A glutamate set in a loop was the only acidic residue in a largely nonpolar site on the target, an HNH endonuclease from Acetobacteraceae. All structures and binding outcomes described here were computed, and none was measured.

Target sequence: MMRLPSLPLSSHPSAWGGALGAGWREASPVSPAHAAPCRFCGAYATGRQEAFHLNGDHANDAAGNLAWACTLCHLTQHLDVASAERAATLIWLPEMPQQAIFAITRSAHLALLAADEDPALDTLPRQDSPVIVAAWRALSTLRAREAACERRLRTTDPATLGGALLGLTAHAYVNRSTLLQGVRLLPLGRLVRDDKDIYPELLRAWAEPPARQASRTEAA

Starting minibinder, 67 residues: MTLRELIQRIYEFFRSLNVEEAAEFLFFIFEYLEKMFGGSDSDEEEKVREYSDRLKEFEEKIRRRRQ

Predicted structure:
Amino acid sequence: MMRLPSLPLSSHPSAWGGALGAGWREASPVSPAHAAPCRFCGAYATGRQEAFHLNGDHANDAAGNLAWACTLCHLTQHLDVASAERAATLIWLPEMPQQAIFAITRSAHLALLAADEDPALDTLPRQDSPVIVAAWRALSTLRAREAACERRLRTTDPATLGGALLGLTAHAYVNRSTLLQGVRLLPLGRLVRDDKDIYPELLRAWAEPPARQASRTEAA
Amino acid sequence: MTLRELIQRIYEFFRSLNVEEAAEFLFFIFEYLEKMFGGSDSDEEEKVREYSDRLKEFEEKIRRRRQ
Repeated sequence: MMRLPSLPLSSHPSAWGGALGAGWREASPVSPAHAAPCRFCGAYATGRQEAFHLNGDHANDAAGNLAWACTLCHLTQHLDVASAERAATLIWLPEMPQQAIFAITRSAHLALLAADEDPALDTLPRQDSPVIVAAWRALSTLRAREAACERRLRTTDPATLGGALLGLTAHAYVNRSTLLQGVRLLPLGRLVRDDKDIYPELLRAWAEPPARQASRTEAA
Repeated sequence: MTLRELIQRIYEFFRSLNVEEAAEFLFFIFEYLEKMFGGSDSDEEEKVREYSDRLKEFEEKIRRRRQ
């Protein structure tokens, strides 16, 4: 039986307001840490992994508090960024781990992008090939779970949830998993940063074979 | 087998696939999601049994192809 690493939705005052910590600047393309898989979902993306603060405290850059994570898994501790970059919504799906949702949606988005379809769910695909229709239907089925999240939380907006979490007492926050155990981030097929949708380039980086990425930077 | 266990097996198997295998398996995943979470009137135990059997068939197909 395999146990997935914990990836709870979280908010910390030091992370709020778009503070991604050491982020992109510290992600040197020659760093061996960039060749490492995401701690949570296993995705590779050389030069695009982000520093995940294991306890959520973005003032604590001790090595024991840092792990490499893909952009999607990193959003779980940056719910305000998930909303600001129009990257994700909230759904109710207790049966599926957060990491599995990220992996499956990434593959559906890749299938759409590879066929020159828009990965974002705002338009119907123009093509009717079986795999494109199936990818779009799967994404739509997941998004329909927003309704159950709306009923439970009265919101599907990640930033609204993140703000509410900041307002909890320490005791309530530690026990937040009881209320949120089925709440998941659902990627929307876009990620707008500095007025530019960078999600297509993230998708292409995730599709690149990891062995080629890893071997370029390890010569001693 | 529970629904959560089936989902974990699907995810673990999916992670083990190369690009071409993953594309072929996406059809299985997308159909599974629609049936399990799209408001179907079948009961959960029957669906889990059906898709567990279909997953095993797919796993065997890939195993044979790699030999």

The starting binder, which served as the first lead, met the target with two helices. Its Leu3, Ile7 and Phe37 gathered around that glutamate, Glu95, while much of its second helix lay along an alanine-rich helical surface of the target.

## Variant 1: F30Y

The binder's Phe30, in helix 2, rested against target Ala108, Ala134, Ala135 and Ala138. Swapping it for tyrosine left computed binding about level, and the starting design remained the lead. Tyr30 hydrogen-bonded to target Arg137 and touched Ala138, while binder Phe14 and Val19 picked up contacts elsewhere. These gains may have been offset by the lost alanine packing.

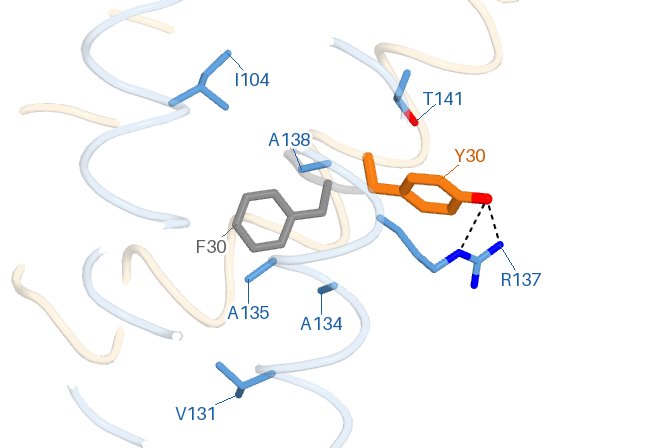
F30Y among target Ala134, Ala135, Arg137 and Ala138, with the old side chain in gray, the new one in orange and target residues in blue. The close-ups each come from a single predicted structure, whose polar contacts are dashed; the text goes by what most predictions agree on, which may be fewer bonds.

## Variant 2: F27E

Glutamate replaced the binder's Phe27, which had touched target Pro130 and Ala134. Predicted affinity rose, and this variant became the current lead. Glu27 kept only the Pro130 contact, and binder Leu26 left target Ser107, but binder Phe30 now also reached Ile104, Ser107 and Val131. Removing one bulky ring may have let the neighboring one settle more fully.

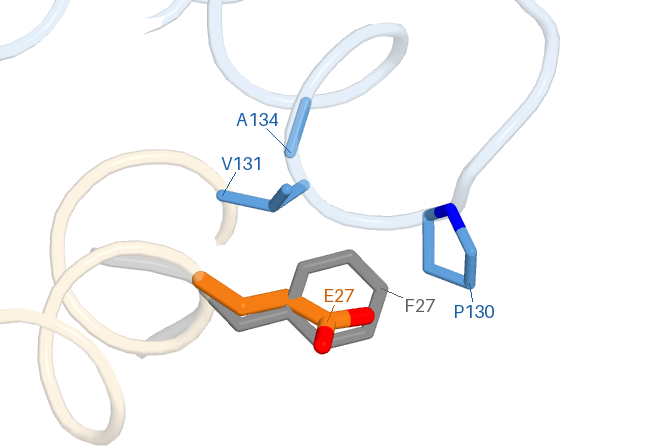
F27E beside target Pro130, Val131 and Ala134.

## Variant 3: F37I

Farther along helix 2, binder Phe37 lay against target Leu93 and Glu95. With isoleucine there, the modelled interface deteriorated sharply. No reliable binding arrangement emerged, possibly because the shorter, branched side chain could not reach the target loop as the ring had.

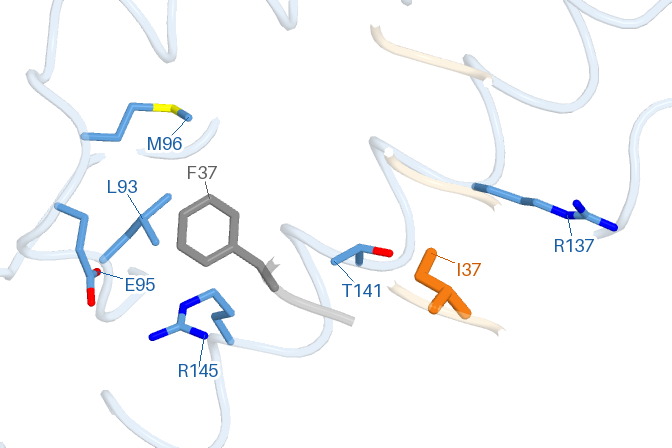
F37I laid onto the earlier design's pose, near target Leu93, Glu95 and Met96.

## Variant 4: S16E+L33F+E34D

In the current lead, Ser16 had no lasting target contact, Leu33 touched target Met96 and Ala138, and Glu34 leaned on Arg137. Together, the swaps were predicted to destabilize the complex severely. The binder could not be placed with confidence. Crowding by a ring at position 33 was plausible, but that swap was not tested alone.

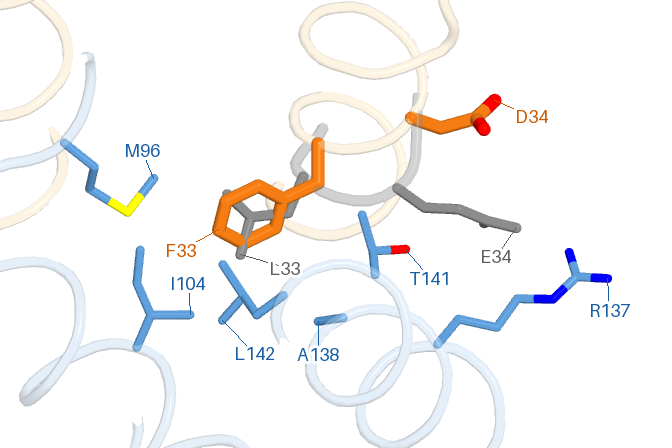
L33F+E34D with target Met96, Arg137 and Ala138.

## Variant 5: I7Y+Y11F+S16R

These swaps fell in helix 1, where Ile7 met target Glu95 and Met96, Tyr11 met Leu4, Ala100 and Ala103, and Ser16 had no regular partner. Computed binding went down steeply. The binder's position became uncertain, perhaps because tyrosine was too large for the space at position 7, although the other swaps could have contributed.

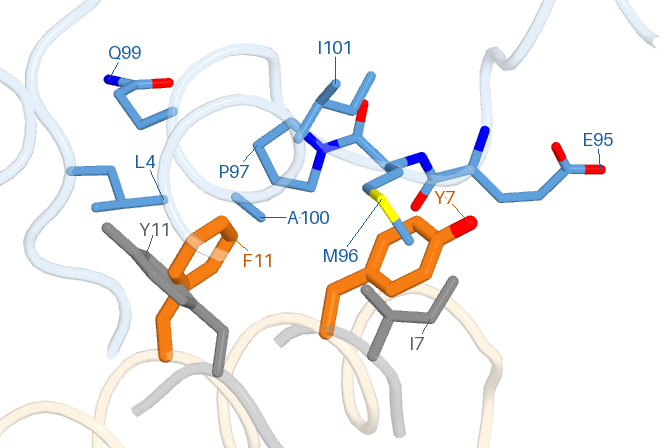
I7Y+Y11F superimposed on the earlier design's pose, near target Leu4, Glu95, Met96 and Ala100.

## Variant 6: R4N+E27I+F37T

Binder Arg4 only grazed target Pro94 and Glu95, while Glu27 touched Pro130 and Phe37 covered Leu93 and Glu95. Replacing all three made predicted affinity fall a long way, leaving no trustworthy pose. Loss of the Phe37 ring was a likely contributor, given the result of F37I.

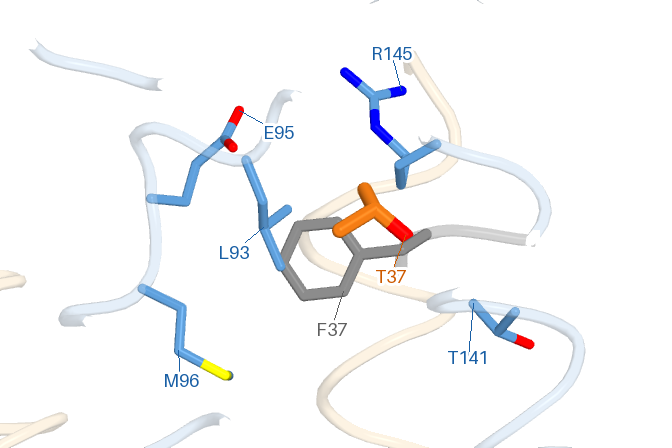
F37T near target Leu93, Glu95 and Met96.

## Variant 7: E27D

This swap shortened the binder's Glu27, next to target Pro130, by one methylene while keeping its charge. The modelled interface deteriorated greatly. With no dependable pose, contacts offered no explanation. Aspartate's shorter reach or its weaker tendency to form helices may have mattered, since charge alone was evidently not enough.

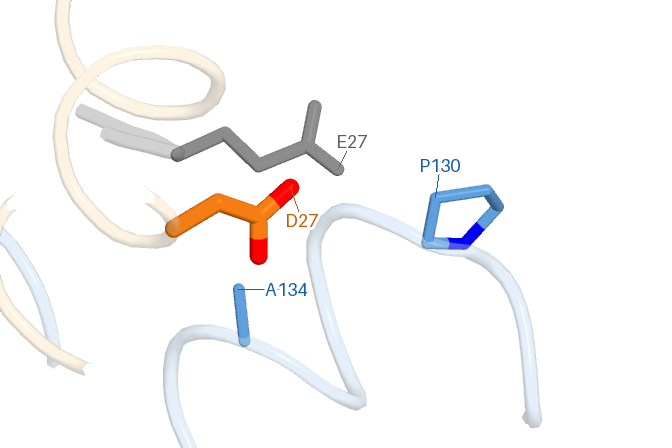
E27D next to target Pro130 and Ala134.

## Variant 8: F14L+F30Y+S42E

Binder Phe14 skimmed target Ala103 and Ser107, Phe30 occupied a broad patch that included Ile104, Val131 and Ala138, and the loop residue Ser42 made no persistent contact. Computed binding went up strongly, and all three swaps passed into the current lead.

Leu14 fitted against target Ala103 and Ile104. Tyr30 lay on Ala134, Arg137 and Ala138 and hydrogen-bonded to the arginine, while Glu42 stayed unengaged. Elsewhere, binder Val19 gained target Ala207 and Leu26 gained Ser107 and Ala108, whereas Leu33 lost Met96 and Glu34 lost Arg137. Because F30Y alone had been neutral in the starting design, the gain may have come from leucine suiting the shallow surface, or from several swaps acting together.

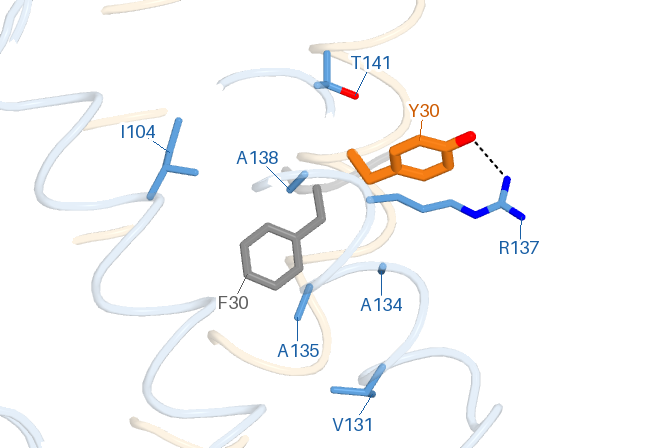
F30Y with target Ile104, Ala134, Arg137 and Ala138.

## Variant 9: Y11I+R15I+Y30I

Isoleucine replaced three hydrogen-bonding binder residues. Tyr11 and Arg15 had bonded to the backbone of target Cys41, and Tyr30 to Arg137, with both rings also packed against target helices. Predicted affinity fell drastically, and no convincing complex formed. Isoleucine side chains cannot make those bonds or cover the same area, which probably mattered, though the individual effects were unresolved.

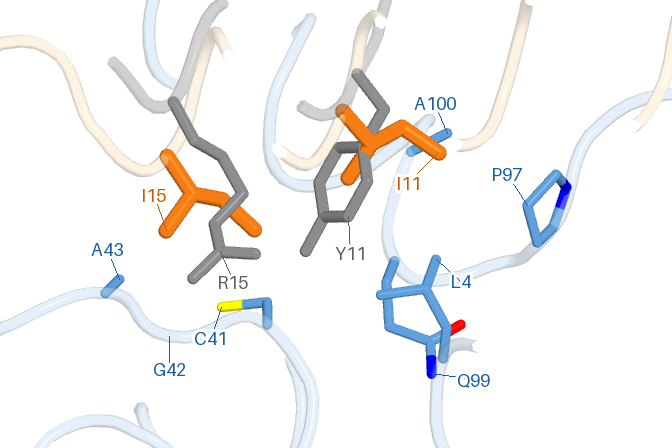
Y11I+R15I near target Leu4, Cys41, Gln99 and Ala100.

## Variant 10: Q8L+E27L+L33Y

Binder Gln8 brushed target Met1, Met2 and Leu4, Glu27 now touched Ala134, and Leu33 sat among Ala138, Thr141 and Leu142. The combination was predicted to destabilize the complex heavily. Its geometry was left unresolved. As in variant 4, an aromatic ring at position 33 may have overfilled a space suited to leucine.

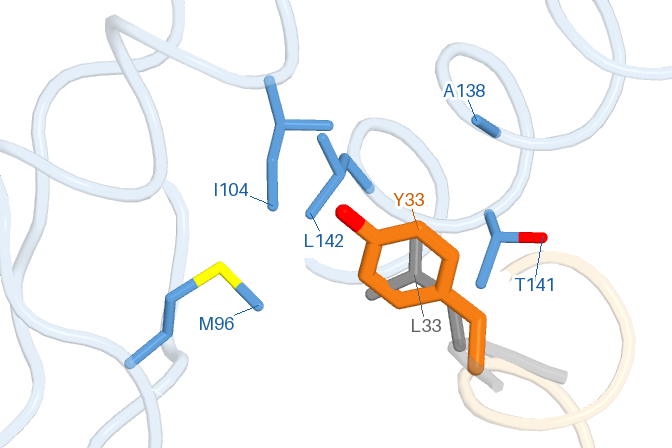
L33Y among target Ala138, Thr141 and Leu142.

## Variant 11: L26W

The binder's Leu26 nestled against target Ser107, Ala108 and Ala135. Tryptophan in its place sent computed binding far down. The binder no longer had a well-defined placement. Such small target residues let a helix approach closely, so the large indole probably held the two proteins apart.

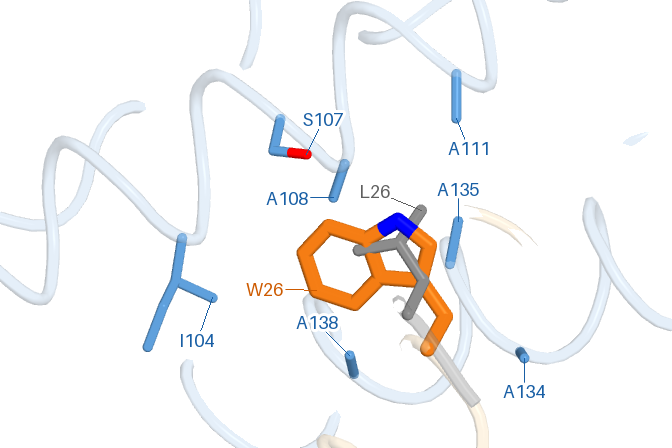
L26W facing target Ser107, Ala108 and Ala135.

## Variant 12: E12R+L26I+E27D

Binder Glu12 had no consistent partner, Leu26 touched target Ser107, Ala108 and Ala135, and Glu27 touched Ala134. Predicted affinity fell sharply, though a pose was still obtained. Arg12 reached target Met2, Ile26 traded Ala108 for Ala134, and Asp27 scarcely met Ala134. E27D had been damaging alone in an earlier lead, making it the likeliest cause.

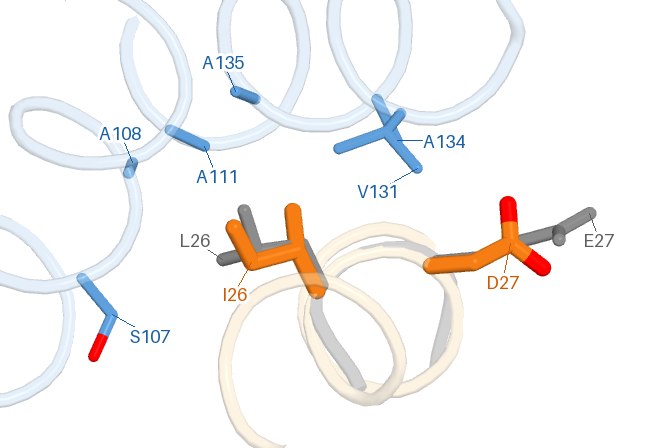
L26I+E27D with target Ser107, Ala108, Ala134 and Ala135.

## Variant 13: Y32F

This swap removed the hydroxyl from binder Tyr32, a helix 2 residue with no sustained target contact. The modelled interface improved, and the variant took over as the current lead. Phe32 made no sustained contact either. Elsewhere, binder Arg4 gained a hydrogen bond to the backbone of target Pro94, and Tyr30 lost its contact with Ala134. The benefit was presumably indirect, perhaps through the packing of the binder's own helices.

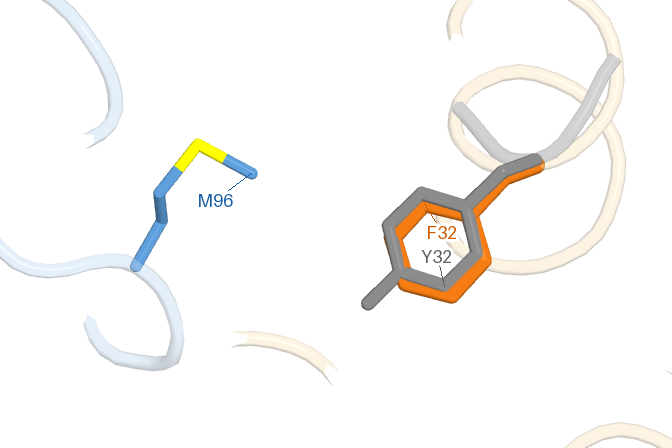
Y32F shown with target Met96.

## Variant 14: E12L

In the current lead, Glu12 lay against target Met2. Leucine there made no appreciable difference to predicted affinity and was not kept. Leu12 held the same contact, and binder Tyr30 regained target Ala134. Neither charge nor extra hydrophobicity seemed decisive at this edge of the site.

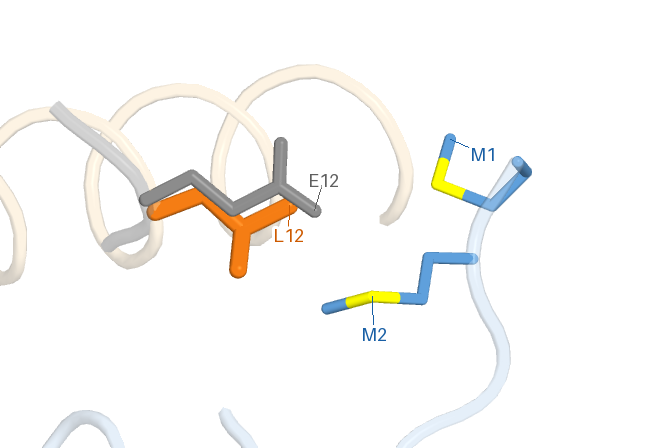
E12L beside target Met1 and Met2.

## Variant 15: E12P+Y30S+L33Y

Before these swaps, binder Glu12 touched target Met2, Tyr30 touched Arg137 and Ala138, and Leu33 touched Ala138, Thr141 and Leu142. Computed binding went down by a wide margin, with no credible docked structure. Any of the three could have been responsible, since proline disrupts helices, serine leaves a ring's space empty, and tyrosine needs more room than leucine.

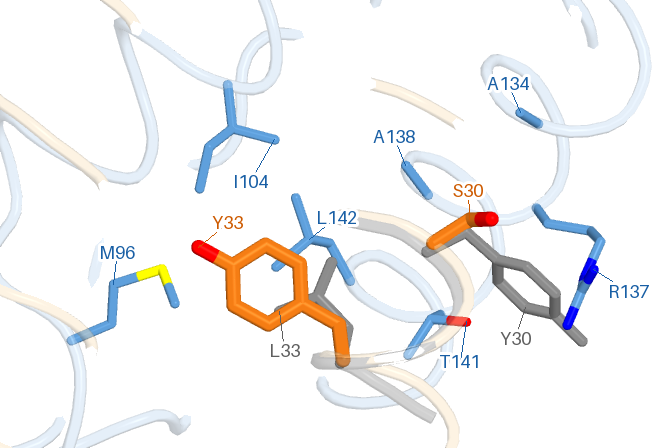
Y30S+L33Y near target Arg137, Ala138, Thr141 and Leu142.

## Variant 16: Y11F

Binder Tyr11 sat among target Leu4, Gln99, Ala100 and Ala103 and hydrogen-bonded to the Cys41 backbone. With phenylalanine, the modelled interface held steady, and the lead kept its tyrosine. Phe11 preserved the packing and touched Cys41 without the bond. This suggested that the ring mattered more than its hydroxyl, and that Y11F was not the main problem in variant 5.

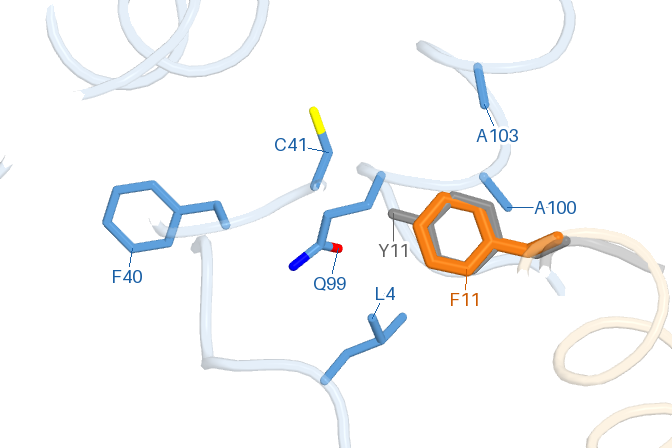
Y11F surrounded by target Leu4, Cys41, Gln99, Ala100 and Ala103.

## Variant 17: L3N+I7R+Q8W

Early in helix 1, Leu3 contacted target Glu95, and Ile7 contacted Glu95 and Met96. Binder Gln8 lay against target Met1 and Leu4 and hydrogen-bonded to the Met2 backbone. The three swaps were predicted to destabilize the complex greatly.

Asn3 lost steady contact, Arg7 bonded to the Glu95 backbone but left Met96, and Trp8 only grazed target Met1 and Arg3. The bond from binder Arg4 to target Pro94 also disappeared. The new polar contact apparently could not repay the lost packing and hydrogen bonds.

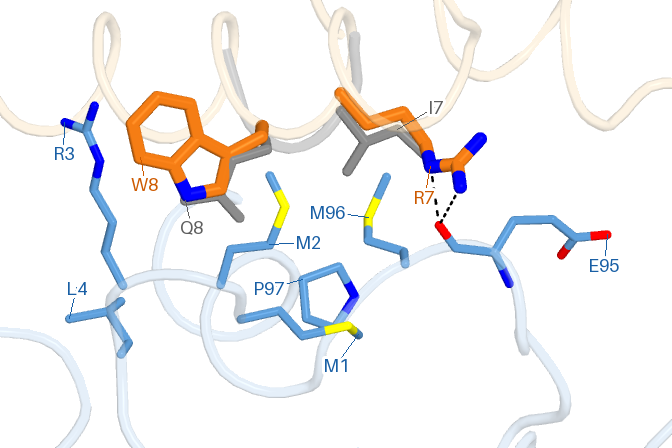
I7R+Q8W near target Met1, Met2, Arg3, Glu95 and Met96.

## Variant 18: R4F+R15N+E27V

Binder Arg4 and Arg15 bonded to the backbones of target Pro94 and Cys41, respectively, with Arg4 also resting on Glu95. Binder Glu27 by now only brushed target Ala134. Predicted affinity was essentially unchanged, so the current lead stood.

Phe4 and Asn15 lost those bonds and kept only faint contacts. Val27 packed against target Pro130 and Ala134, binder Glu12 bonded to the Met2 backbone, and Tyr30 regained Ala134. Either the arginine bonds contributed little or these gains balanced their loss.

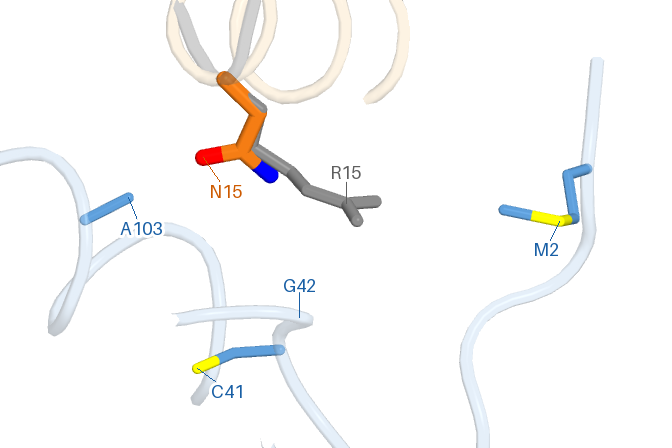
R15N near target Cys41, Gly42 and Ala103.

## The resulting design

The best design overall was variant 13, which carried F14L+F27E+F30Y+Y32F+S42E relative to the start. Its computed binding was far stronger than the starting design's, and its interface was predicted with confidence.

Final sequence: MTLRELIQRIYEFLRSLNVEEAAEFLEFIYEFLEKMFGGSDEDEEEKVREYSDRLKEFEEKIRRRRQ

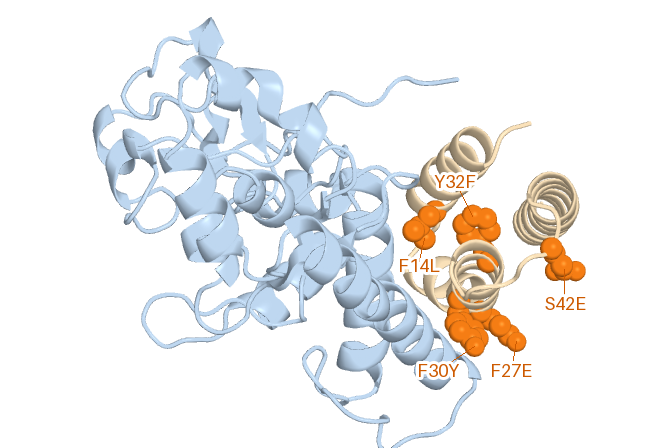
The whole final complex, with the target in pale blue, the binder in pale orange and side chains that differ from the start as orange spheres.

## What the target wanted from a binder

The predictions favored closely sized, mostly nonpolar side chains along both binder helices. On helix 1, that meant aliphatic Leu3 and Ile7 against the target's Glu95 loop, an aromatic ring at position 11 by target Leu4 and Ala100, and Leu14 against Ala103 and Ile104. On helix 2, it meant Leu26 over target Ser107, Ala108 and Ala135, Ile29 on Ile104, an aromatic ring at position 30 near Arg137 and Ala138, Leu33 by Thr141 and Leu142, and Phe37 on Leu93 and Glu95. Glutamate was preferred over phenylalanine at binder position 27, and phenylalanine over tyrosine at position 32, outside the direct contacts.

Binder positions 4, 12 and 15 accepted some replacements, and the Tyr11 hydroxyl appeared dispensable. The clearest things to avoid, each shown by a single swap, were tryptophan at 26, aspartate at 27 and isoleucine at 37. With less certainty, because they came only in combinations, the predictions also disfavored aromatic rings at 33, polar replacements at 3 and 7, proline within helix 1, and loss of the rings at 11 and 30.